This minibinder has 74 residues and is aimed at a winged helix-turn-helix transcriptional regulator from Actinomycetes, a member of a fold family that typically binds DNA. Every structure and every binding outcome below is a computer prediction; nothing has been measured at the bench.

Target sequence: MTRLSLVLAALHDGPHRRGVLHERVGELSDKSLTETLRRLLQAGLIQRQRFRERPPRVDYALTALGGSLVDGPVRELGRWIHGNGDALLAAQERNRRWHPSERL

Starting binder sequence: HSSLAEVIYEMFADPWSTLSPEQRKEAWEDEQRNYRSAVRVLRRSGQYEAEREFRRLWREFLERIREEEEEEEE

The predicted pose of the binder on its target:
Amino acid sequence: MTRLSLVLAALHDGPHRRGVLHERVGELSDKSLTETLRRLLQAGLIQRQRFRERPPRVDYALTALGGSLVDGPVRELGRWIHGNGDALLAAQERNRRWHPSERL
Amino acid sequence: HSSLAEVIYEMFADPWSTLSPEQRKEAWEDEQRNYRSAVRVLRRSGQYEAEREFRRLWREFLERIREEEEEEEE
């Protein structure tokens, strides 16, 4: 559900290139994925792994701290979101209908 | 802005902010479990400054929610 936790969960089974991450996290825009990766890098939850290939390959991988979050509280959040997904969607629909700038 | 504490706070506070007060009451136990789990990971990882900041952000978030619920009951 959150962009941050989705990207972390997508790295659970190992490092991946950006293109694979984009497919795994679904409908995030390229801009949203770029910003999310930047934030996770700055927070120390993921790292880049660079390879000397042509073209150059960069994978994103969990750090030790990122792995601990994925194995614990991020997994529990994902379970909660899965169990409450309809309630979350319903709340988001009500919030959209209440925004005045869109009623006219 | 993208401190470790802020990133973790956003991962857990974001779903909560989309719920009505009634939905938040129903989800309260799950969020408390997620909060405690996040604190435990930060503490065991030696991230003591990030843990303090996360607890501060979360406490302020909960106080804001409590104030909103009191205003709606009036």

The binder places two helices against the target. Along helix 1, Leu4, Val7, Ile8 and Met11 meet a greasy patch that includes the target's Leu4, Ala43, Leu65 and Leu69, while Glu10 forms a salt bridge with the target's Arg39. Phe12 continues to Pro73 and Leu77, and Leu19, in the loop after the helix, rests on Trp80. Helix 2 runs back across the site: Ala27 and Asp30 near Trp80, Asn34 near Glu76 and Leu77, Ser37 and Ala38 on Pro73, and Val41 over Ser68, Leu69 and Pro73. Helix 3 makes no listed contact.

Each step edits the incumbent, the best design so far, and an edit is kept only if predicted binding improves.

### Step 1: Val41Ile

The interface with the target after Val41Ile is plausibly much more stable. Ile41 becomes part of the incumbent. Residue 41, on helix 2, touches the target's Ser68, Leu69 and Pro73 both before and after. Isoleucine adds one carbon to valine, which probably fills this mostly nonpolar spot better. The pose also shifts, so some of the gain may arise elsewhere.

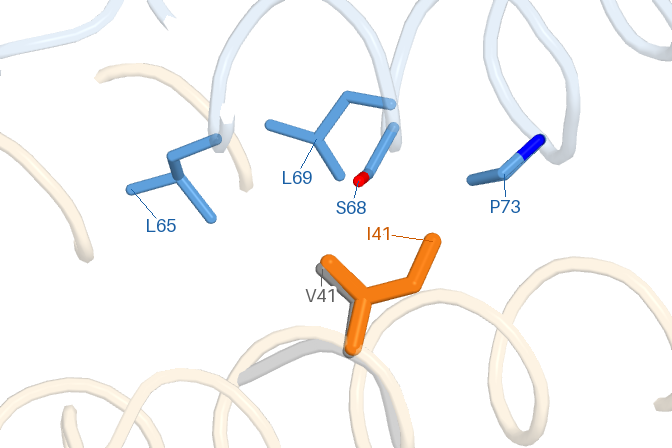
Val41Ile beside the target's Leu65, Ser68, Leu69 and Pro73, with the old side chain gray, the new one orange and the target's residues blue. Throughout, dashed lines are the polar contacts of just the one model drawn; the discussion ignores those that don't recur across predictions.

### Step 2: Leu19Tyr

One would expect the Leu19Tyr variant, compared with the incumbent, to bind the target more weakly. Leu19 sits in the loop between helices 1 and 2, against the target's Trp80. Tyr19 still packs there, though the binder shifts. Perhaps the larger ring, with its polar hydroxyl, fits less comfortably than compact, greasy leucine.

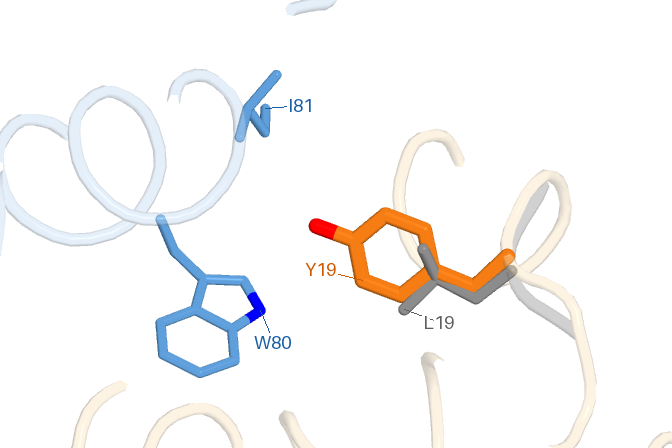
Leu19Tyr beside the target's Trp80 and Ile81.

### Step 3: Asn34Val

The Asn34Val variant's predicted grip on the target is far looser than before. On helix 2, Asn34 touches the target's Pro73 and Glu76; Val34 keeps only Glu76. Valine cannot hydrogen-bond through its side chain, so it is probably a poorer neighbor for that charged residue. Contacts from Met11 to Val74 and from Gln23 to Leu88 also disappear as the pose moves.

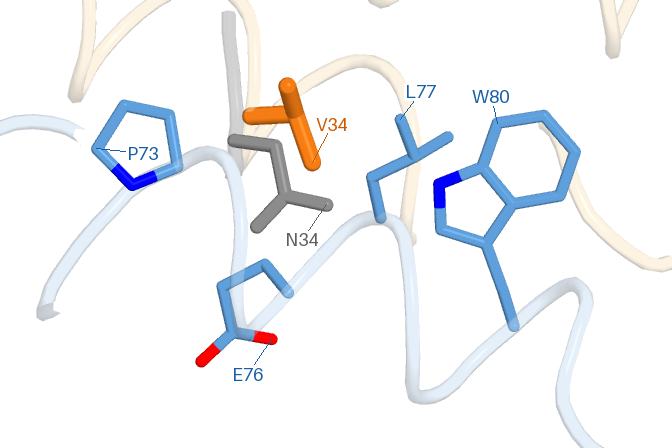
Asn34Val beside the target's Pro73, Glu76, Leu77 and Trp80.

### Step 4: Ala27Gln, Gln32Arg, Asn34His and Ser45Asn

With these four edits on helix 2, the interface with the target is plausibly much less stable. In the incumbent, Ala27 packs against Trp80, Asn34 meets Pro73 and Glu76, Ser45 lies at the fringe of Leu65, and Gln32 has no lasting contact. The model cannot place the variant reliably, so its new contacts can't be read. Bulky, polar glutamine may crowd the spot by Trp80, but the four edits can't be separated.

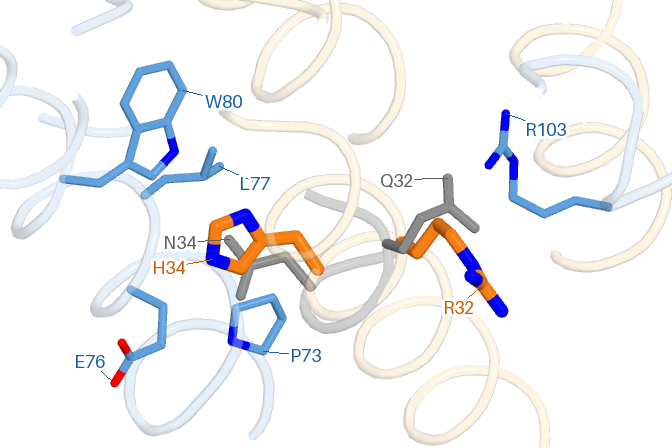
Asn34His and Gln32Arg near the target's Pro73, Glu76, Leu77, Trp80 and Arg103.

### Step 5: Pro15Ile

One would expect the Pro15Ile variant, compared with the incumbent, to bind the target about as tightly. Pro15, near the end of helix 1, touches the target's Thr2 and Ile81. Ile15 keeps Ile81 and trades Thr2 for Leu77, while Ser37 loses its contact with Pro73. One nonpolar side chain replaces another, which may be why little changes. The incumbent keeps its proline.

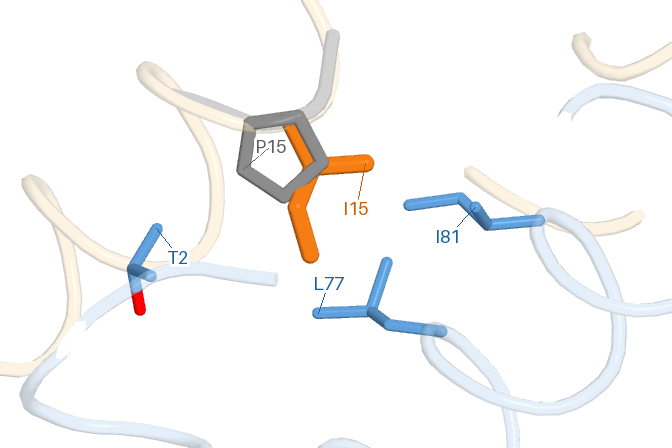
Pro15Ile beside the target's Thr2, Leu77 and Ile81.

### Step 6: Trp28Leu

The Trp28Leu variant's predicted grip on the target is far looser than before. Trp28, on helix 2, lies against the target's Trp98 and Arg103. Leucine is greasy too, but smaller and without an aromatic ring, so it probably covers less of these two large side chains. The variant's own pose is too uncertain to show what Leu28 touches.

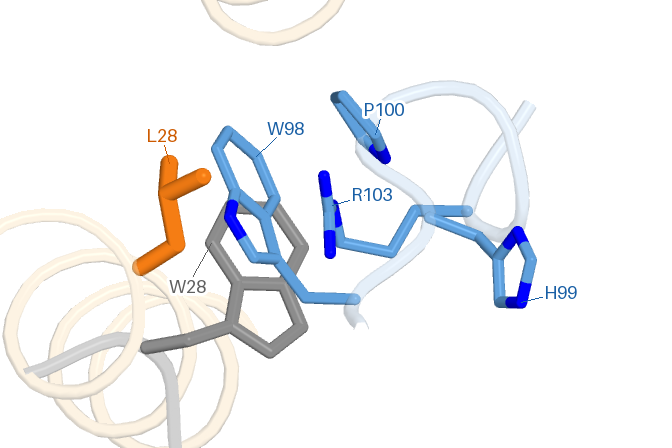
Trp28Leu near the target's Trp98, His99, Pro100 and Arg103.

### Step 7: Arg24Asn

The interface with the target after Arg24Asn is plausibly much less stable. That is hard to explain from the contacts: Arg24, early in helix 2, only grazes the target's Trp98. The edit removes a positive charge and shortens the side chain, but the variant has no dependable pose to show what follows.

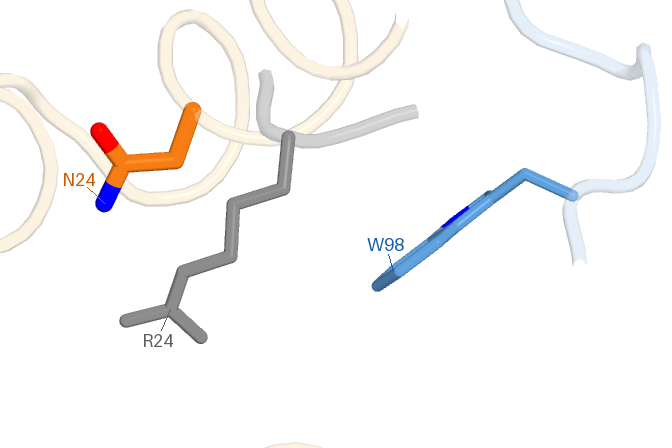
Arg24Asn near the target's Trp98.

### Step 8: Ile8Tyr, Phe12Leu, Gln32Trp and Ala38Ile

One would expect this four-edit variant, compared with the incumbent, to bind the target far more weakly. Three edits fall on contact positions: Ile8 packs on the target's Leu69, Phe12 on Pro73 and Leu77, and Ala38 on Pro73. Gln32 has no steady partner. Changing several side chain sizes at once may upset the packing, but without a trustworthy pose no single edit can be blamed.

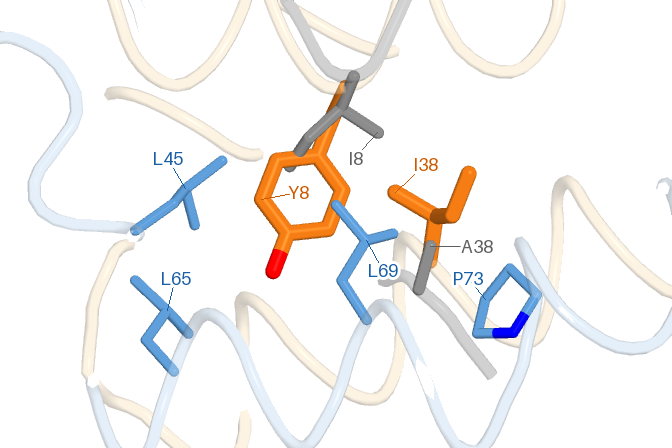
Ile8Tyr and Ala38Ile near the target's Leu45, Leu65, Leu69 and Pro73.

### Step 9: Gln47Asn

The Gln47Asn variant's predicted grip on the target is far looser than before. Gln47 is in the loop after helix 2, at the edge of the target's Leu65, and Asn47 loses even that light touch. Both side chains are polar amides, asparagine being one carbon shorter. So small a contact doesn't account for so large a drop, though the whole pose shifts.

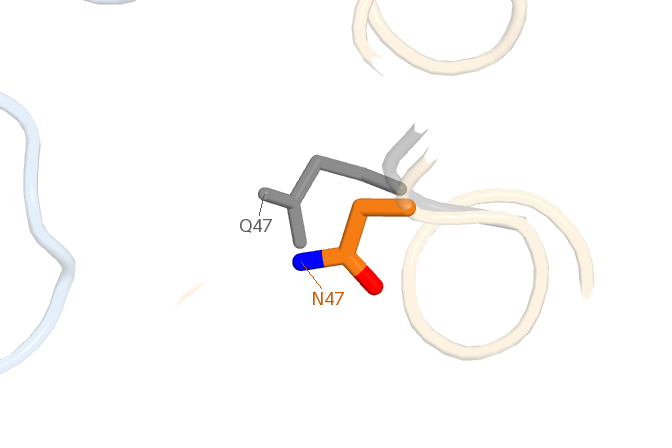
Gln47Asn, with no target residue close enough to be drawn.

### Step 10: Ile41Ser

The interface with the target after Ile41Ser is plausibly much less stable. This returns to the residue changed in Step 1, where Ile41 covers Ser68, Leu69 and Pro73. Serine is small and polar, so it probably gives up much of the nonpolar contact that isoleucine provides. The model settles on no clear pose for the variant.

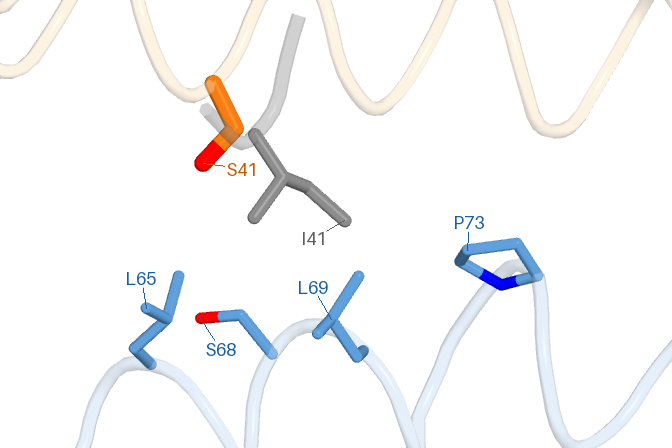
Ile41Ser near the target's Leu65, Ser68, Leu69 and Pro73.

### Step 11: Leu19His

One would expect the Leu19His variant, compared with the incumbent, to bind the target far more weakly. Leu19 packs firmly on the target's Trp80; His19 only brushes Trp80 and Asn84, and Gln23 loses Leu88. As with tyrosine in Step 2, a ring bearing polar atoms replaces a purely greasy side chain, which probably suits this spot less well.

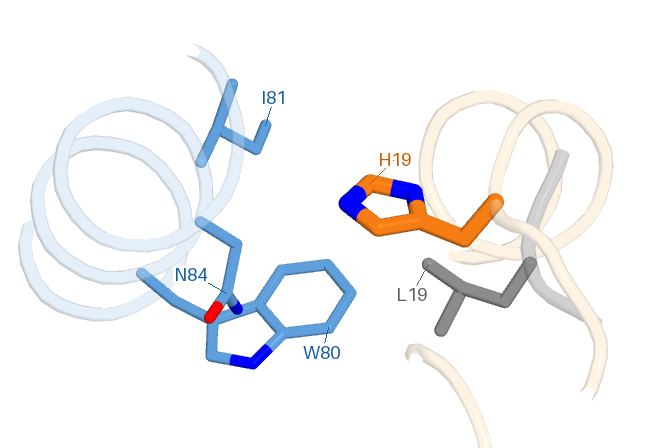
Leu19His beside the target's Trp80, Ile81 and Asn84.

### Step 12: Glu10Ala

The Glu10Ala variant's predicted grip on the target is far looser than before. Glu10, on helix 1, forms a salt bridge with the target's Arg39 and also packs on the target's Leu4. Alanine has no charge to offer, so the salt bridge must go, which likely explains much of the loss. No reliable pose shows what takes its place.

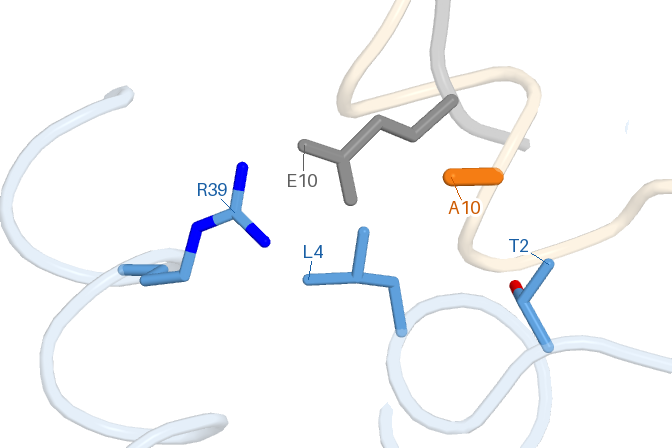
Glu10Ala near the target's Thr2, Leu4 and Arg39.

### Step 13: Glu10Tyr, Gln32Arg, Ser37Leu and Ile41Val

With these four edits, the interface with the target is plausibly much less stable. Glu10Tyr gives up the negative charge that pairs with Arg39, and Ile41Val undoes Step 1. Ser37 packs on Pro73, while Gln32 lacks a steady contact. Losing the salt bridge probably hurts, as it seems to in Step 12, but the edits came together and the variant's pose is unclear.

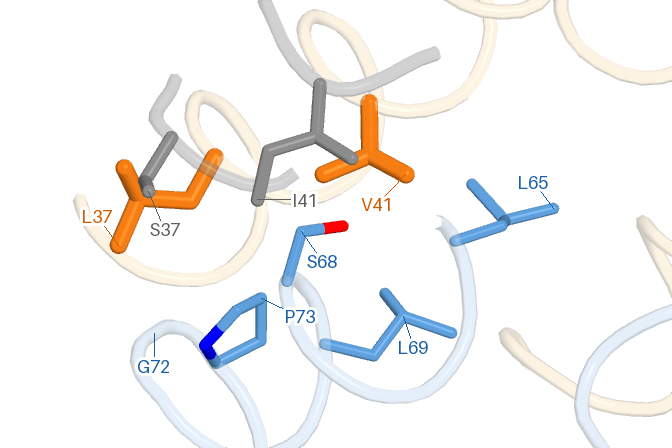
Ile41Val and Ser37Leu near the target's Leu65, Ser68, Leu69, Gly72 and Pro73.

### Step 14: Pro21Ala

One would expect the Pro21Ala variant, compared with the incumbent, to bind the target about as tightly. Pro21, at the start of helix 2, barely reaches the target's Trp98, and Ala21 doesn't reach it steadily at all. With so little contact to lose, a small effect is unsurprising. Proline stays.

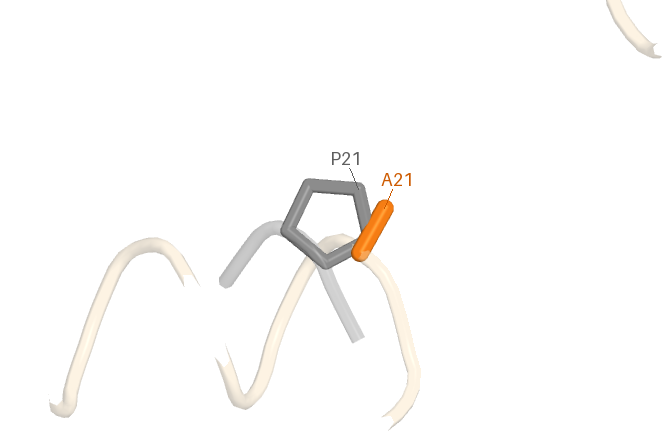
Pro21Ala, with no target residue close enough to be drawn.

### Step 15: Trp28Gln, Gln32Glu, Asn34Val and Arg59Glu

This four-edit variant's predicted grip on the target is far looser than before. Trp28 gives up its aromatic ring beside Trp98 and Arg103, and Asn34 becomes the valine that fared badly alone in Step 3. Gln32 and Arg59, the latter on helix 3, have no steady target contacts. The first two changes are the likelier culprits, but the pose is too unsure to divide the blame.

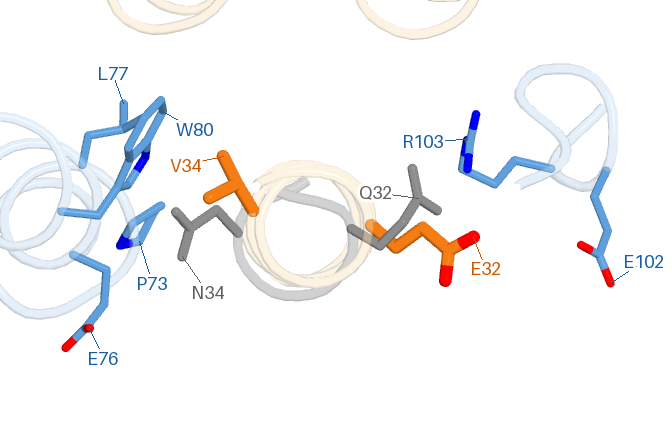
Asn34Val and Gln32Glu near the target's Pro73, Glu76, Leu77, Trp80, Glu102 and Arg103.

### Step 16: Thr18Ser, Ala38Val, Ser45His and Glu67Arg

With these four edits, the interface with the target is plausibly more stable, and all four join the incumbent. Ser45 merely skims Leu65, whereas His45 packs on Ala64, Leu65 and Ser68 and hydrogen-bonds to Ser68. Val38 stays on Pro73. Positions 18 and 67 have no steady contact before or after. The pose shifts too: Arg44 gains a hydrogen bond to Ser68, Phe12 reaches Val74, and Met11 loses Val74. His45 brings the clearest new contacts, but its share of the gain is untested.

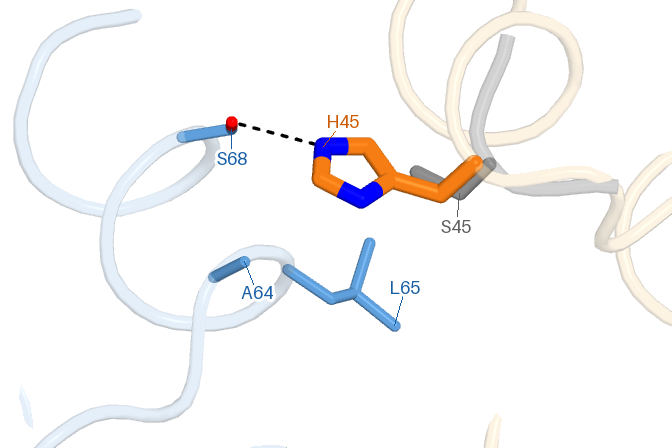
Ser45His beside the target's Ala64, Leu65 and Ser68.

### Step 17: Leu42Gln

One would expect the Leu42Gln variant, compared with the incumbent, to bind the target far more weakly. Leu42, on helix 2, has only a faint contact with the target's Leu65. Glutamine puts a polar group where a greasy one was, probably a poor trade, yet that contact alone seems too slight to explain the size of the loss.

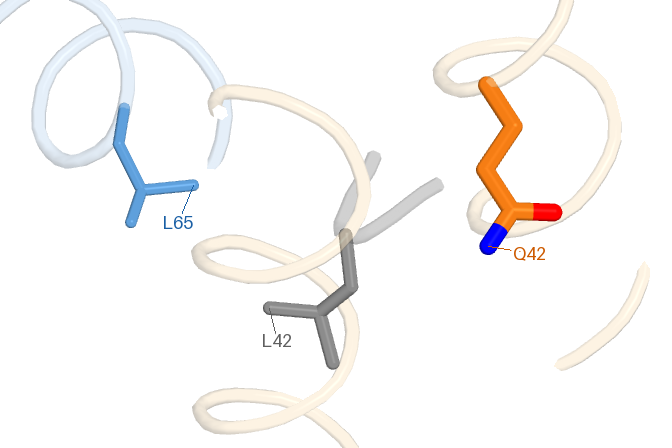
Leu42Gln near the target's Leu65.

### Step 18: Met11Asn

The Met11Asn variant's predicted grip on the target is far looser than before. Met11 packs on the target's Leu4, Ser5 and Leu8 from helix 1. Asn11 instead hydrogen-bonds to Thr2 and Ser5, including Ser5's backbone. These new bonds apparently don't repay the lost greasy contact with the two leucines. Arg44's hydrogen bond to Ser68 vanishes as well.

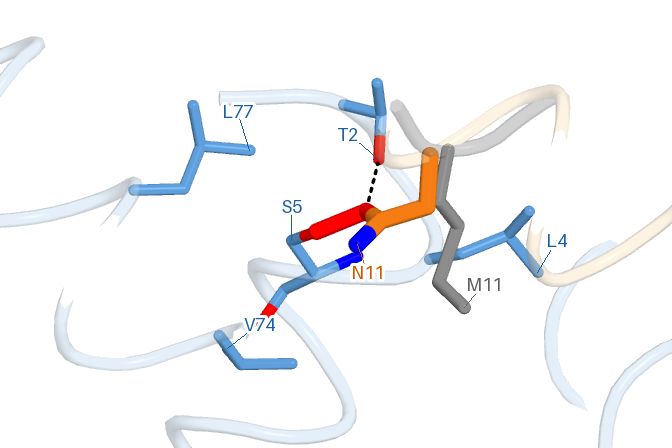
Met11Asn beside the target's Thr2, Leu4, Ser5, Val74 and Leu77.

### Step 19: Leu4Glu

The interface with the target after Leu4Glu is plausibly much less stable. Leu4, near the start of helix 1, packs on Ala43, Leu45 and Leu65. Glutamate brings a negative charge into this nonpolar pocket, where it probably finds little to offset the cost of leaving water. The variant's pose can't be trusted in detail.

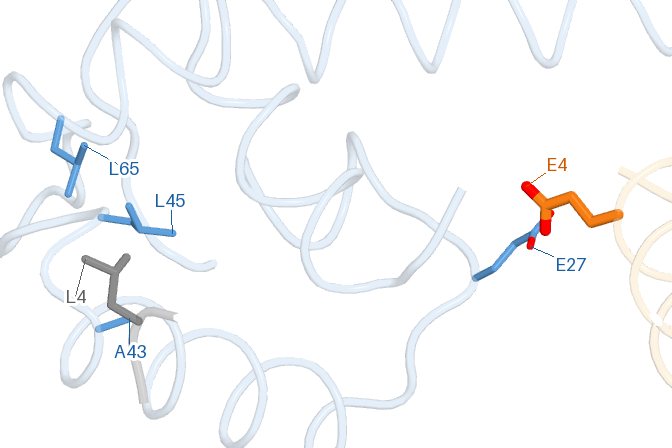
Leu4Glu near the target's Glu27, Ala43, Leu45 and Leu65.

### The final design

The best design is the one from Step 16, which also carries Ile41 from Step 1. Its predicted binding is far better than the starting design's.

Final binder sequence: HSSLAEVIYEMFADPWSSLSPEQRKEAWEDEQRNYRSVVRILRRHGQYEAEREFRRLWREFLERIRREEEEEEE

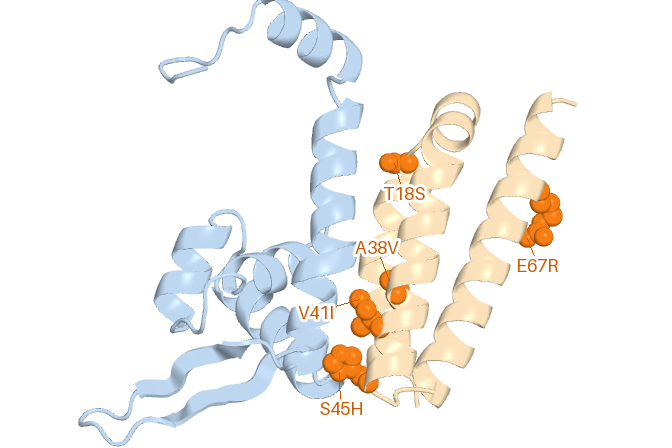
The whole final complex, with the target pale blue, the binder pale orange and the side chains that differ from the start as orange spheres.

### What this target wants from a binder

The predictions favor a greasy face on helix 1. Leu4 and Met11 should stay nonpolar, since a charge at 4 or a polar amide at 11 is predicted to cost a lot. Between them, Glu10 should keep its negative charge for Arg39.

On helix 2, position 41 wants a branched, nonpolar side chain, with isoleucine favored over valine and serine a poor choice. Asn34 is best left polar: valine fares badly, and histidine was tried only among other edits. Trp28 is worth keeping for Trp98 and Arg103. Histidine at 45 and valine at 38 look promising, but only as part of a group.

In the loop facing Trp80, leucine at 19 is preferred to tyrosine or histidine. Positions 15 and 21 seem tolerant of the one swap tried at each. Arg24, Leu42 and Gln47 deserve caution: they touch the target only lightly, yet changing any of them is predicted to be costly, for reasons the contacts don't reveal.